Target, glycine--tRNA ligase from Mesangiospermae (possibly a single domain): MLEVDCPCVTPEVVLKASGHVEKFTDLMVKDEKTGTCYRADHLLKDFCKEKLEKDLALPQEKADEFKRILAILDDFSAEELGAKIKEYGIVAPDTKNSLSDPYPFNLMFQTSIGPTGLSVG

Starting design, an 80-residue minibinder: GYYTFTLAMNFLGDDGEEKYIEATFEADDEDELKEKILDFLKENLSKGEAKMLLFVLEDHGDSPTIKLLKDVVKKFLKEN

Co-folded model of the target and the binder:
């Protein structure tokens, strides 16, 4: 096992071990009249799944398109989600109102317990 | 304080403008921490923006920190 005799073992390593960090990014849309929020990716996913499951007249080319979307959905940008939502005429499920363009919601929080700056891991 | 809590958010405000907020809280107990977070949310979020935050929190499980934040945001929405 290789050891490093001069590793940068610093107080920062100890402090990092004492904290818990959670980070989330979601791509959201709003119902433009009510302000109700939806996950943009969930709306597209649900649309594709419903078409594949329930539209018995769905052409094979469209079925392949929706399967492809579902396979790479996690890689879609806000712009790509917005374009598909508009292309497919996806609206707010509860009201049929139009949806905003997708936007990111980023959330981060970190919790520490113990005397400020004096925690020993 | 015994608790140190940092919150950062980047989102689309109700006015259509991108917003970024962040704060660090220190408190001696959980009730004091919740009160400080609540006061911060009252100063910095609209009711609609707080509903969006609650929606996101409910979608991401129930870690102790998520549960604490859900309680605070629900209290904000009931009081405002």
């Amino acid at each position: 096992m290789l050891e490093v005799d001069c590793p940068c073992v610093t107080p920062e390593v100890v402090l990092k071990a004492s904290g818990h960090v959670e980070k989330f990014t979601d791509l959201m849309v709003k119902d433009e009249k009510t302000g109700t929020c939806y996950r943009a990716d969930h709306l597209l996913k649900d649309f594709c799944k419903e078409k594949l499951e329930k539209d018995l007249a769905l052409p094979q080319e469209k079925a392949d398109e929706f399967k492809r979307i579902l396979a790479i959905l996690d890689d879609f940008s806000a712009e790509e989600l917005g374009a598909k939502i508009k292309e497919y005429g996806i609206v707010a499920p509860d009201t049929k109102n139009s949806l905003s363009d997708p936007y990111p919601f980023n959330l981060m929080f970190q919790t520490s317990i113990g005397p400020t700056g004096l925690s020993v891991g | 304080g015994y608790y140190t809590f940092t919150l950062a958010m980047n989102f689309l405000g109700d006015d259509g403008e991108e917003k970024y907020i962040e704060a660090t809280f220190e408190a001696d107990d959980e009730d004091e921490l919740k009160e400080k977070i609540l006061d911060f949310l009252k100063e910095n979020l609209s009711k609609g923006e707080a509903k969006m935050l609650l929606f996101v929190l409910e979608d991401h499980g129930d870690s102790p920190t998520i549960k604490l934040l859900k309680d605070v945001v629900k209290k904000f929405l009931k009081e405002n």

The structures and binding effects described here, however plausible, were computed rather than measured.

## Mutant 1: F55Y+D59E

F55Y+D59E was a probable impairment to binding relative to the template, meaning the best design so far, here the starting one. Both positions lay in the binder's second helix. Y55 rested against target M28, Y38 and R39, as phenylalanine had. E59 kept the salt bridge to target R39, escaped the like charge of target D26 and hydrogen-bonded to target H42. These seemingly helpful contacts did not explain the loss, and the template stayed.

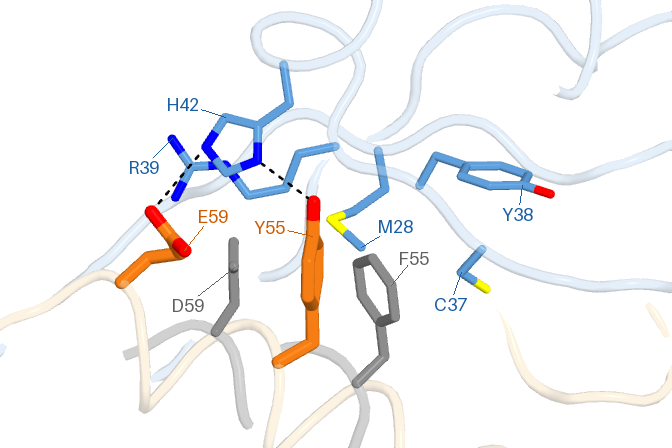
F55Y+D59E near target M28, Y38, R39 and H42, with old side chains gray, new ones orange and target residues blue. Dashes in these pictures mark polar contacts in a single prediction; the description keeps to bonds found in a majority of the models.

## Mutant 2: F5L

F5L was predicted to be unfavorable for binding. On the binder's first strand, F5 had lain against target F109 and T111. Leucine reached only T111, although binder L57 picked up target L107. Losing the contact between aromatic rings was the likely cost, and phenylalanine was retained.

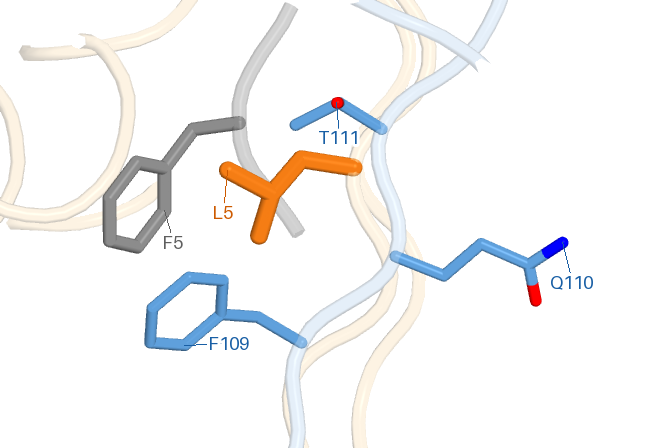
F5L beside target F109, Q110 and T111.

## Mutant 3: F55H

With F55H, predicted binding went down. Where phenylalanine had sat against target M28, Y38 and R39, the smaller, more polar histidine only grazed those residues and C37. It probably covered this partly greasy patch less well, and the edit was dropped.

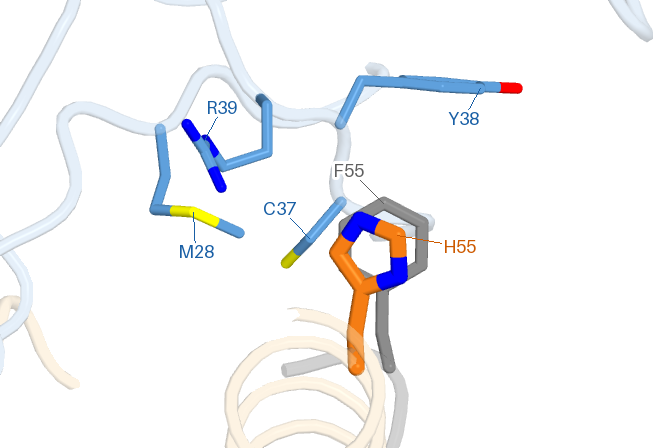
F55H with target M28, C37, Y38 and R39.

## Mutant 4: A8E+F55I

A8E+F55I improved modelled binding and became the template. In the first strand, E8 kept alanine's backbone hydrogen bond to target M108 and also leaned against that residue, as glutamate's nonpolar stem allows. I55 traded the ring's contacts for target C37, so position 55 evidently did not have to be aromatic.

Nearby, binder V56 reached target D26, and binder D59 settled against target R39 and hydrogen-bonded to target H42. Binder M9 and N10 lost their packing with target F105 and N106, respectively. Neither edit could be credited alone.

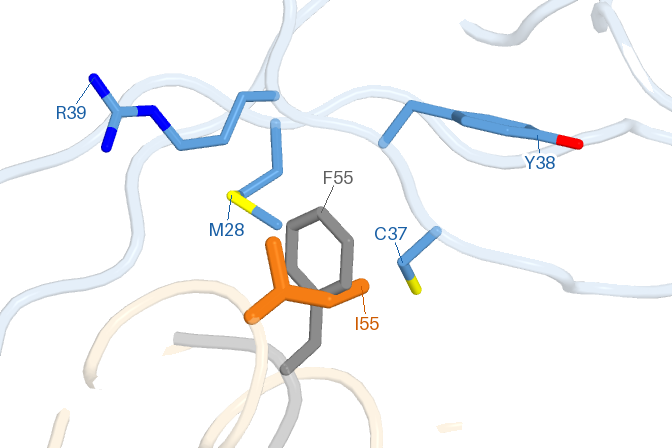
F55I among target M28, C37, Y38 and R39.

## Mutant 5: L12P+M52A

In our calculations, L12P+M52A was predicted to leave binding about unchanged. Late in the first strand, P12 still touched target Y103 but lost leucine's backbone hydrogen bond to target K30, consistent with proline having no amide hydrogen. In the second helix, A52 kept methionine's contacts with target C37 and F105 but fell short of Y103, while binder I55 gained target M28. The edits may have been harmless or may have offset each other. Neither was adopted here.

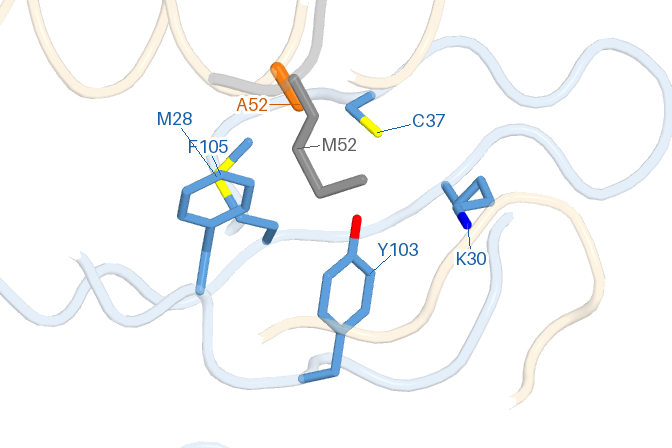
M52A near target M28, C37, Y103 and F105.

## Mutant 6: Y2P

Y2P was probably indistinguishable from the template in binding. At the start of the first strand, proline gave up tyrosine's packing against target G114 but preserved the backbone hydrogen bond to it. The ring appeared to contribute little, and the template stood.

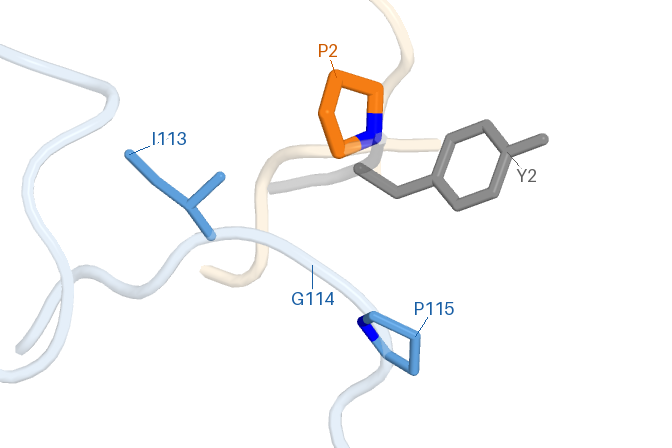
Y2P next to target I113, G114 and P115.

## Mutant 7: V56I+H60I

V56I+H60I was a probable impairment, and a large one. In the second helix, I56 added target M28 to valine's partners, D26 and F105. In the following loop, H60 had touched target F24 and hydrogen-bonded to target D26, whereas isoleucine retained only F24. Binder I66 and L69 also slipped off target F24 and F109, respectively.

Taking a polar partner from D26 while crowding it with hydrocarbon may have been costly, since carboxylates resist losing water without compensation. Both edits were discarded.

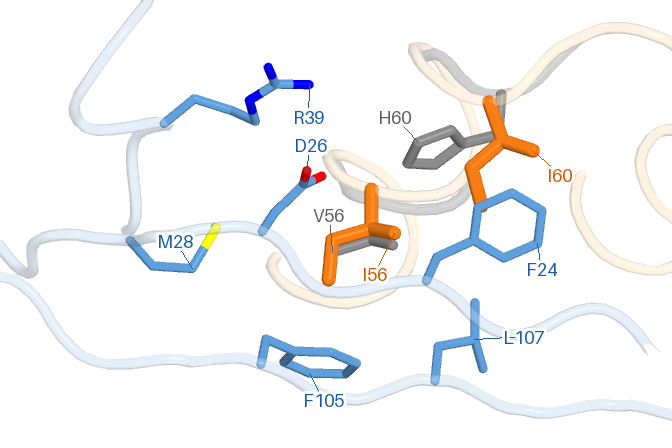
V56I+H60I facing target F24, D26, M28 and F105.

## Mutant 8: T6N

T6N had no appreciable effect on predicted binding. Both residues made the same backbone hydrogen bond from the first strand to target Q110, though binder D59 lost its packing against target R39. A position that binds through its main chain can often accept another side chain, which fitted this result. T6 stayed.

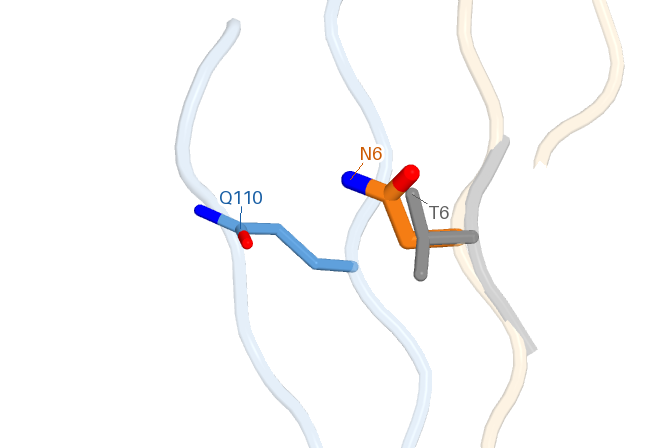
T6N opposite target Q110.

## Mutant 9: D14P+I66V

Computed binding fell with D14P+I66V. Loop position 14 only brushed target K30, whether as aspartate or proline. In the third helix, V66 still met target F24 and F109, as isoleucine had. Binder M9 regained target F105, but binder D59 lost its packing against target R39 and its hold on target H42. That loosening, a thinner hydrophobic contact at 66 or a stiffer loop could each have contributed. The pair was left behind.

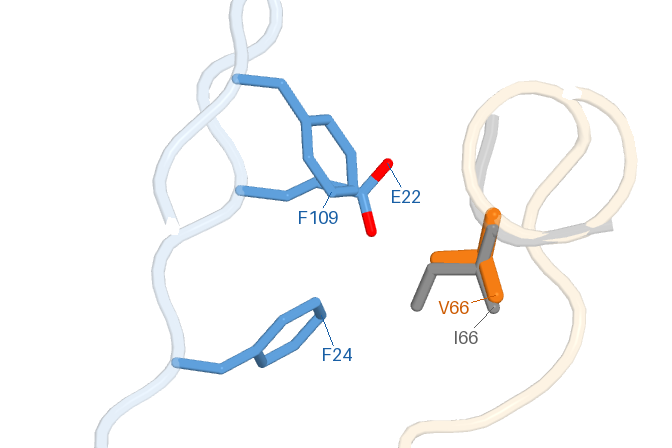
I66V with target E22, F24 and F109.

## Mutant 10: M9L+I55E

M9L+I55E sharply reduced predicted binding and was not kept. In the first strand, L9 held methionine's contact with target L107 and added F105. E55, however, lost isoleucine's contact with target C37 and found no lasting replacement. A charge at this partly nonpolar patch was the likelier culprit, in keeping with the histidine result, though leucine's effect was not isolated.

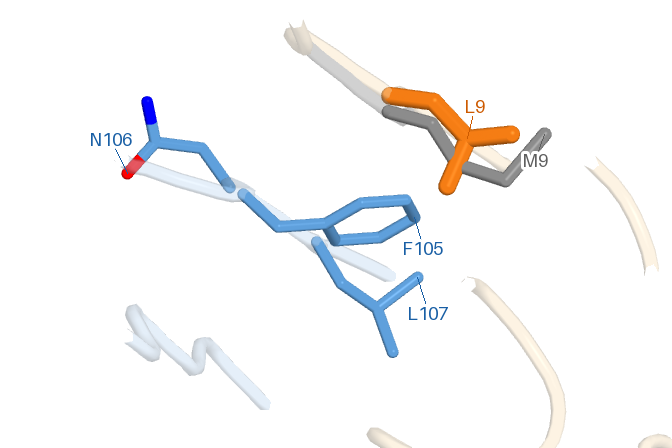
M9L against target F105, N106 and L107.

## Mutant 11: G48L

G48L was predicted to strengthen binding and became the new template. Glycine, in the second helix, had made no sustained contact with the target, while leucine reached target G35. Having no side chain, G35 leaves backbone exposed for a nonpolar group to cover. Leucine also favors helices more than glycine does, so added contact and a steadier helix were both plausible explanations.

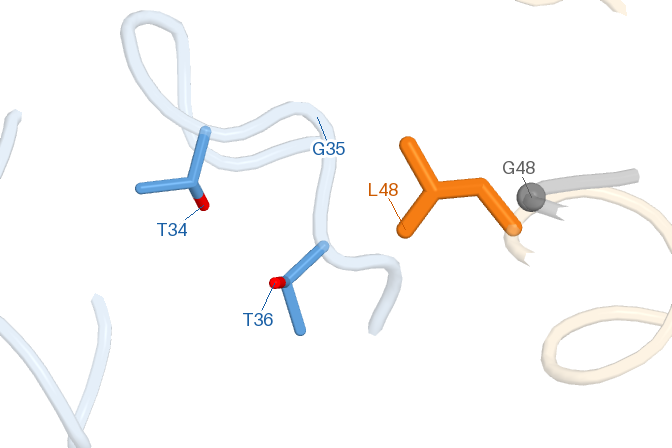
G48L beside target T34, G35 and T36.

## Mutant 12: E30I

E30I probably bound about as tightly as the template. This position in the binder's first helix engaged the target as neither glutamate nor isoleucine, which likely explained why exchanging a charge for a hydrophobic group mattered so little. It was not carried forward.

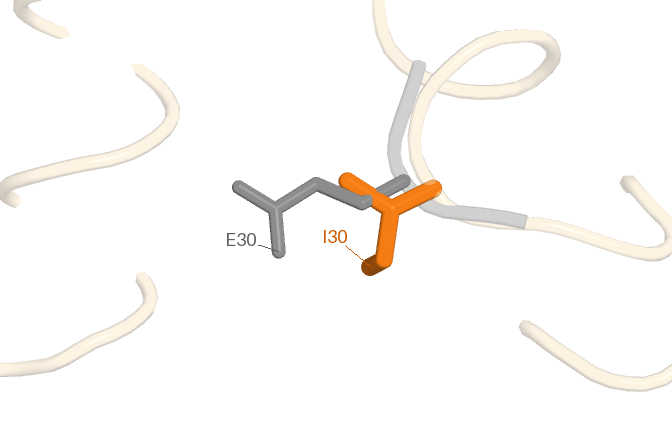
E30I, with no target residue close enough to be drawn.

## Mutant 13: H60I+I66M

H60I+I66M was a probable impairment, and the template remained. I60 again kept target F24 but lost the hydrogen bond and packing with target D26. M66 preserved isoleucine's contacts with target F24 and F109. Binder L57 gained target L107, while binder V56 lost target M28 and binder L69 lost target F109. Both mutants carrying H60I had fared poorly, pointing to the bond with D26, although that edit was never made alone.

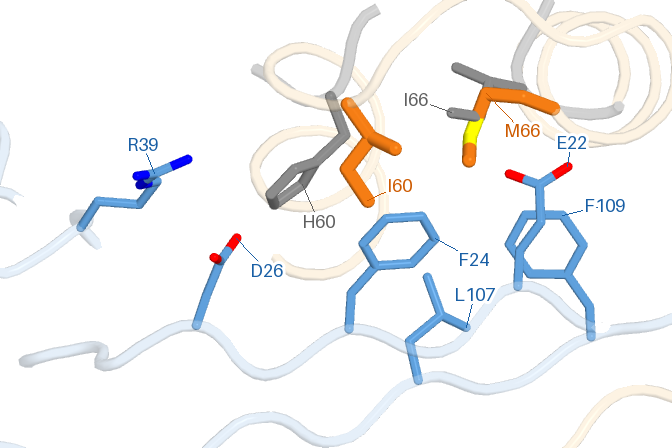
H60I+I66M around target F24, D26 and F109.

## Mutant 14: Y2P+L7I

Y2P+L7I made no clear difference to modelled binding. Y2 had contacted target I113, G114 and P115, and this time proline also lost the backbone bond to G114, merely skimming the surface. Farther along the strand, I7 nestled against target L107 and F109, which leucine had hardly reached. A gain there may have balanced a loss at the tip, or both may have been minor. Neither edit was kept.

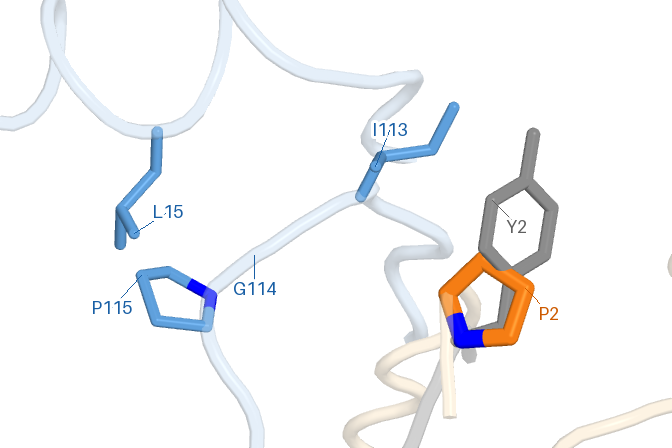
Y2P near target I113, G114 and P115.

## Mutant 15: G13D+M52A

With G13D+M52A, predicted binding went up, and this mutant became the template. At the end of the first strand, D13 kept glycine's backbone hydrogen bond to target K30. A52 again retained target C37 and F105 while releasing Y103. Binder L57 gained target L107, but binder N10 lost a hydrogen bond to target N106, and binder V56 lost target M28.

These contacts did not readily explain the gain. Aspartate may have restrained the backbone or complemented the nearby lysine's charge. M52A had also appeared in a neutral pair, so its own contribution remained uncertain.

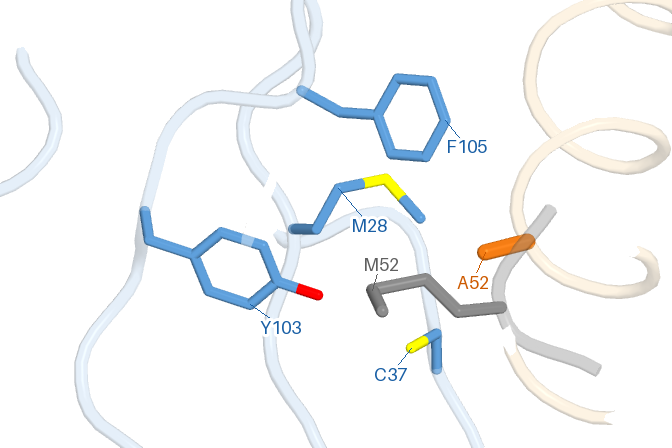
M52A among target M28, C37, Y103 and F105.

## Mutant 16: L48F+V56A

L48F+V56A reduced expected binding and was set aside. F48 added target T36 to leucine's contact with G35. A56 kept target F105 but no longer reached D26 or L107. Binder I55 gained target M28, yet binder D59 lost its salt bridge to target R39 and its packing against H42, and binder Y2 lost target I113. Alanine may have underfilled the space beneath the second helix, though the bulkier F48 could also have displaced that helix.

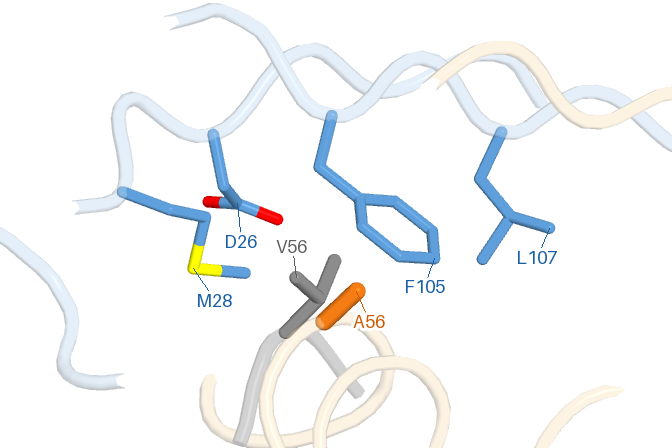
V56A facing target D26, M28, F105 and L107.

## The best design and what the target wants

Mutant 15 was the best overall, carrying A8E+G13D+G48L+M52A+F55I, and was predicted to bind far better than the starting design.

Final sequence: GYYTFTLEMNFLDDDGEEKYIEATFEADDEDELKEKILDFLKENLSKLEAKALLIVLEDHGDSPTIKLLKDVVKKFLKEN

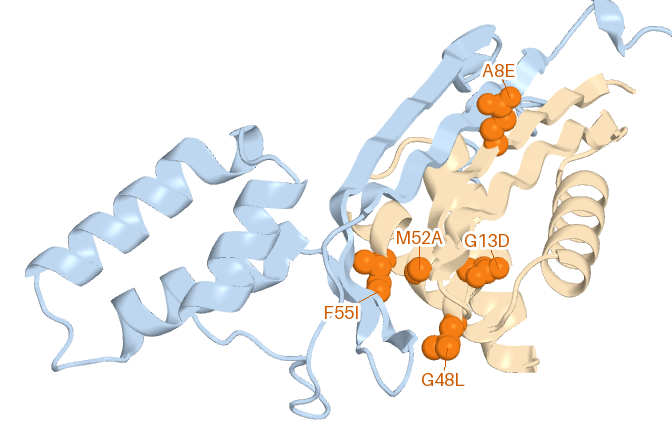
The final complex, with the target pale blue, the binder pale orange and side chains that differ from the start as orange spheres.

The predictions favored a binder strand paired along the target's, with backbone hydrogen bonds from binder positions 4, 6, 8 and 10 to target S112, Q110, M108 and N106, and from 12 and 13 to target K30. Binder positions 2 and 6 tolerated substitution.

Target F105, L107 and F109 were covered by hydrophobic binder residues: F5, M9 and F11 from the strand, and L53, V56, L57, I66 and L69 from the helices. The predictions favored an aromatic ring at binder position 5 and leucine over glycine at 48. On the evidence of paired edits, they also favored valine at 56 and isoleucine at 55 and 66, with alanine sufficient at 52.

The target's polar residues were met by polar partners: binder D59 for target R39 and H42, binder H60 for target D26, and binder S63 for target E22. The changes to avoid, as modelled, were leucine at 5, histidine at 55 and, less certainly, a negative charge at 55 or a purely hydrophobic side chain at 60.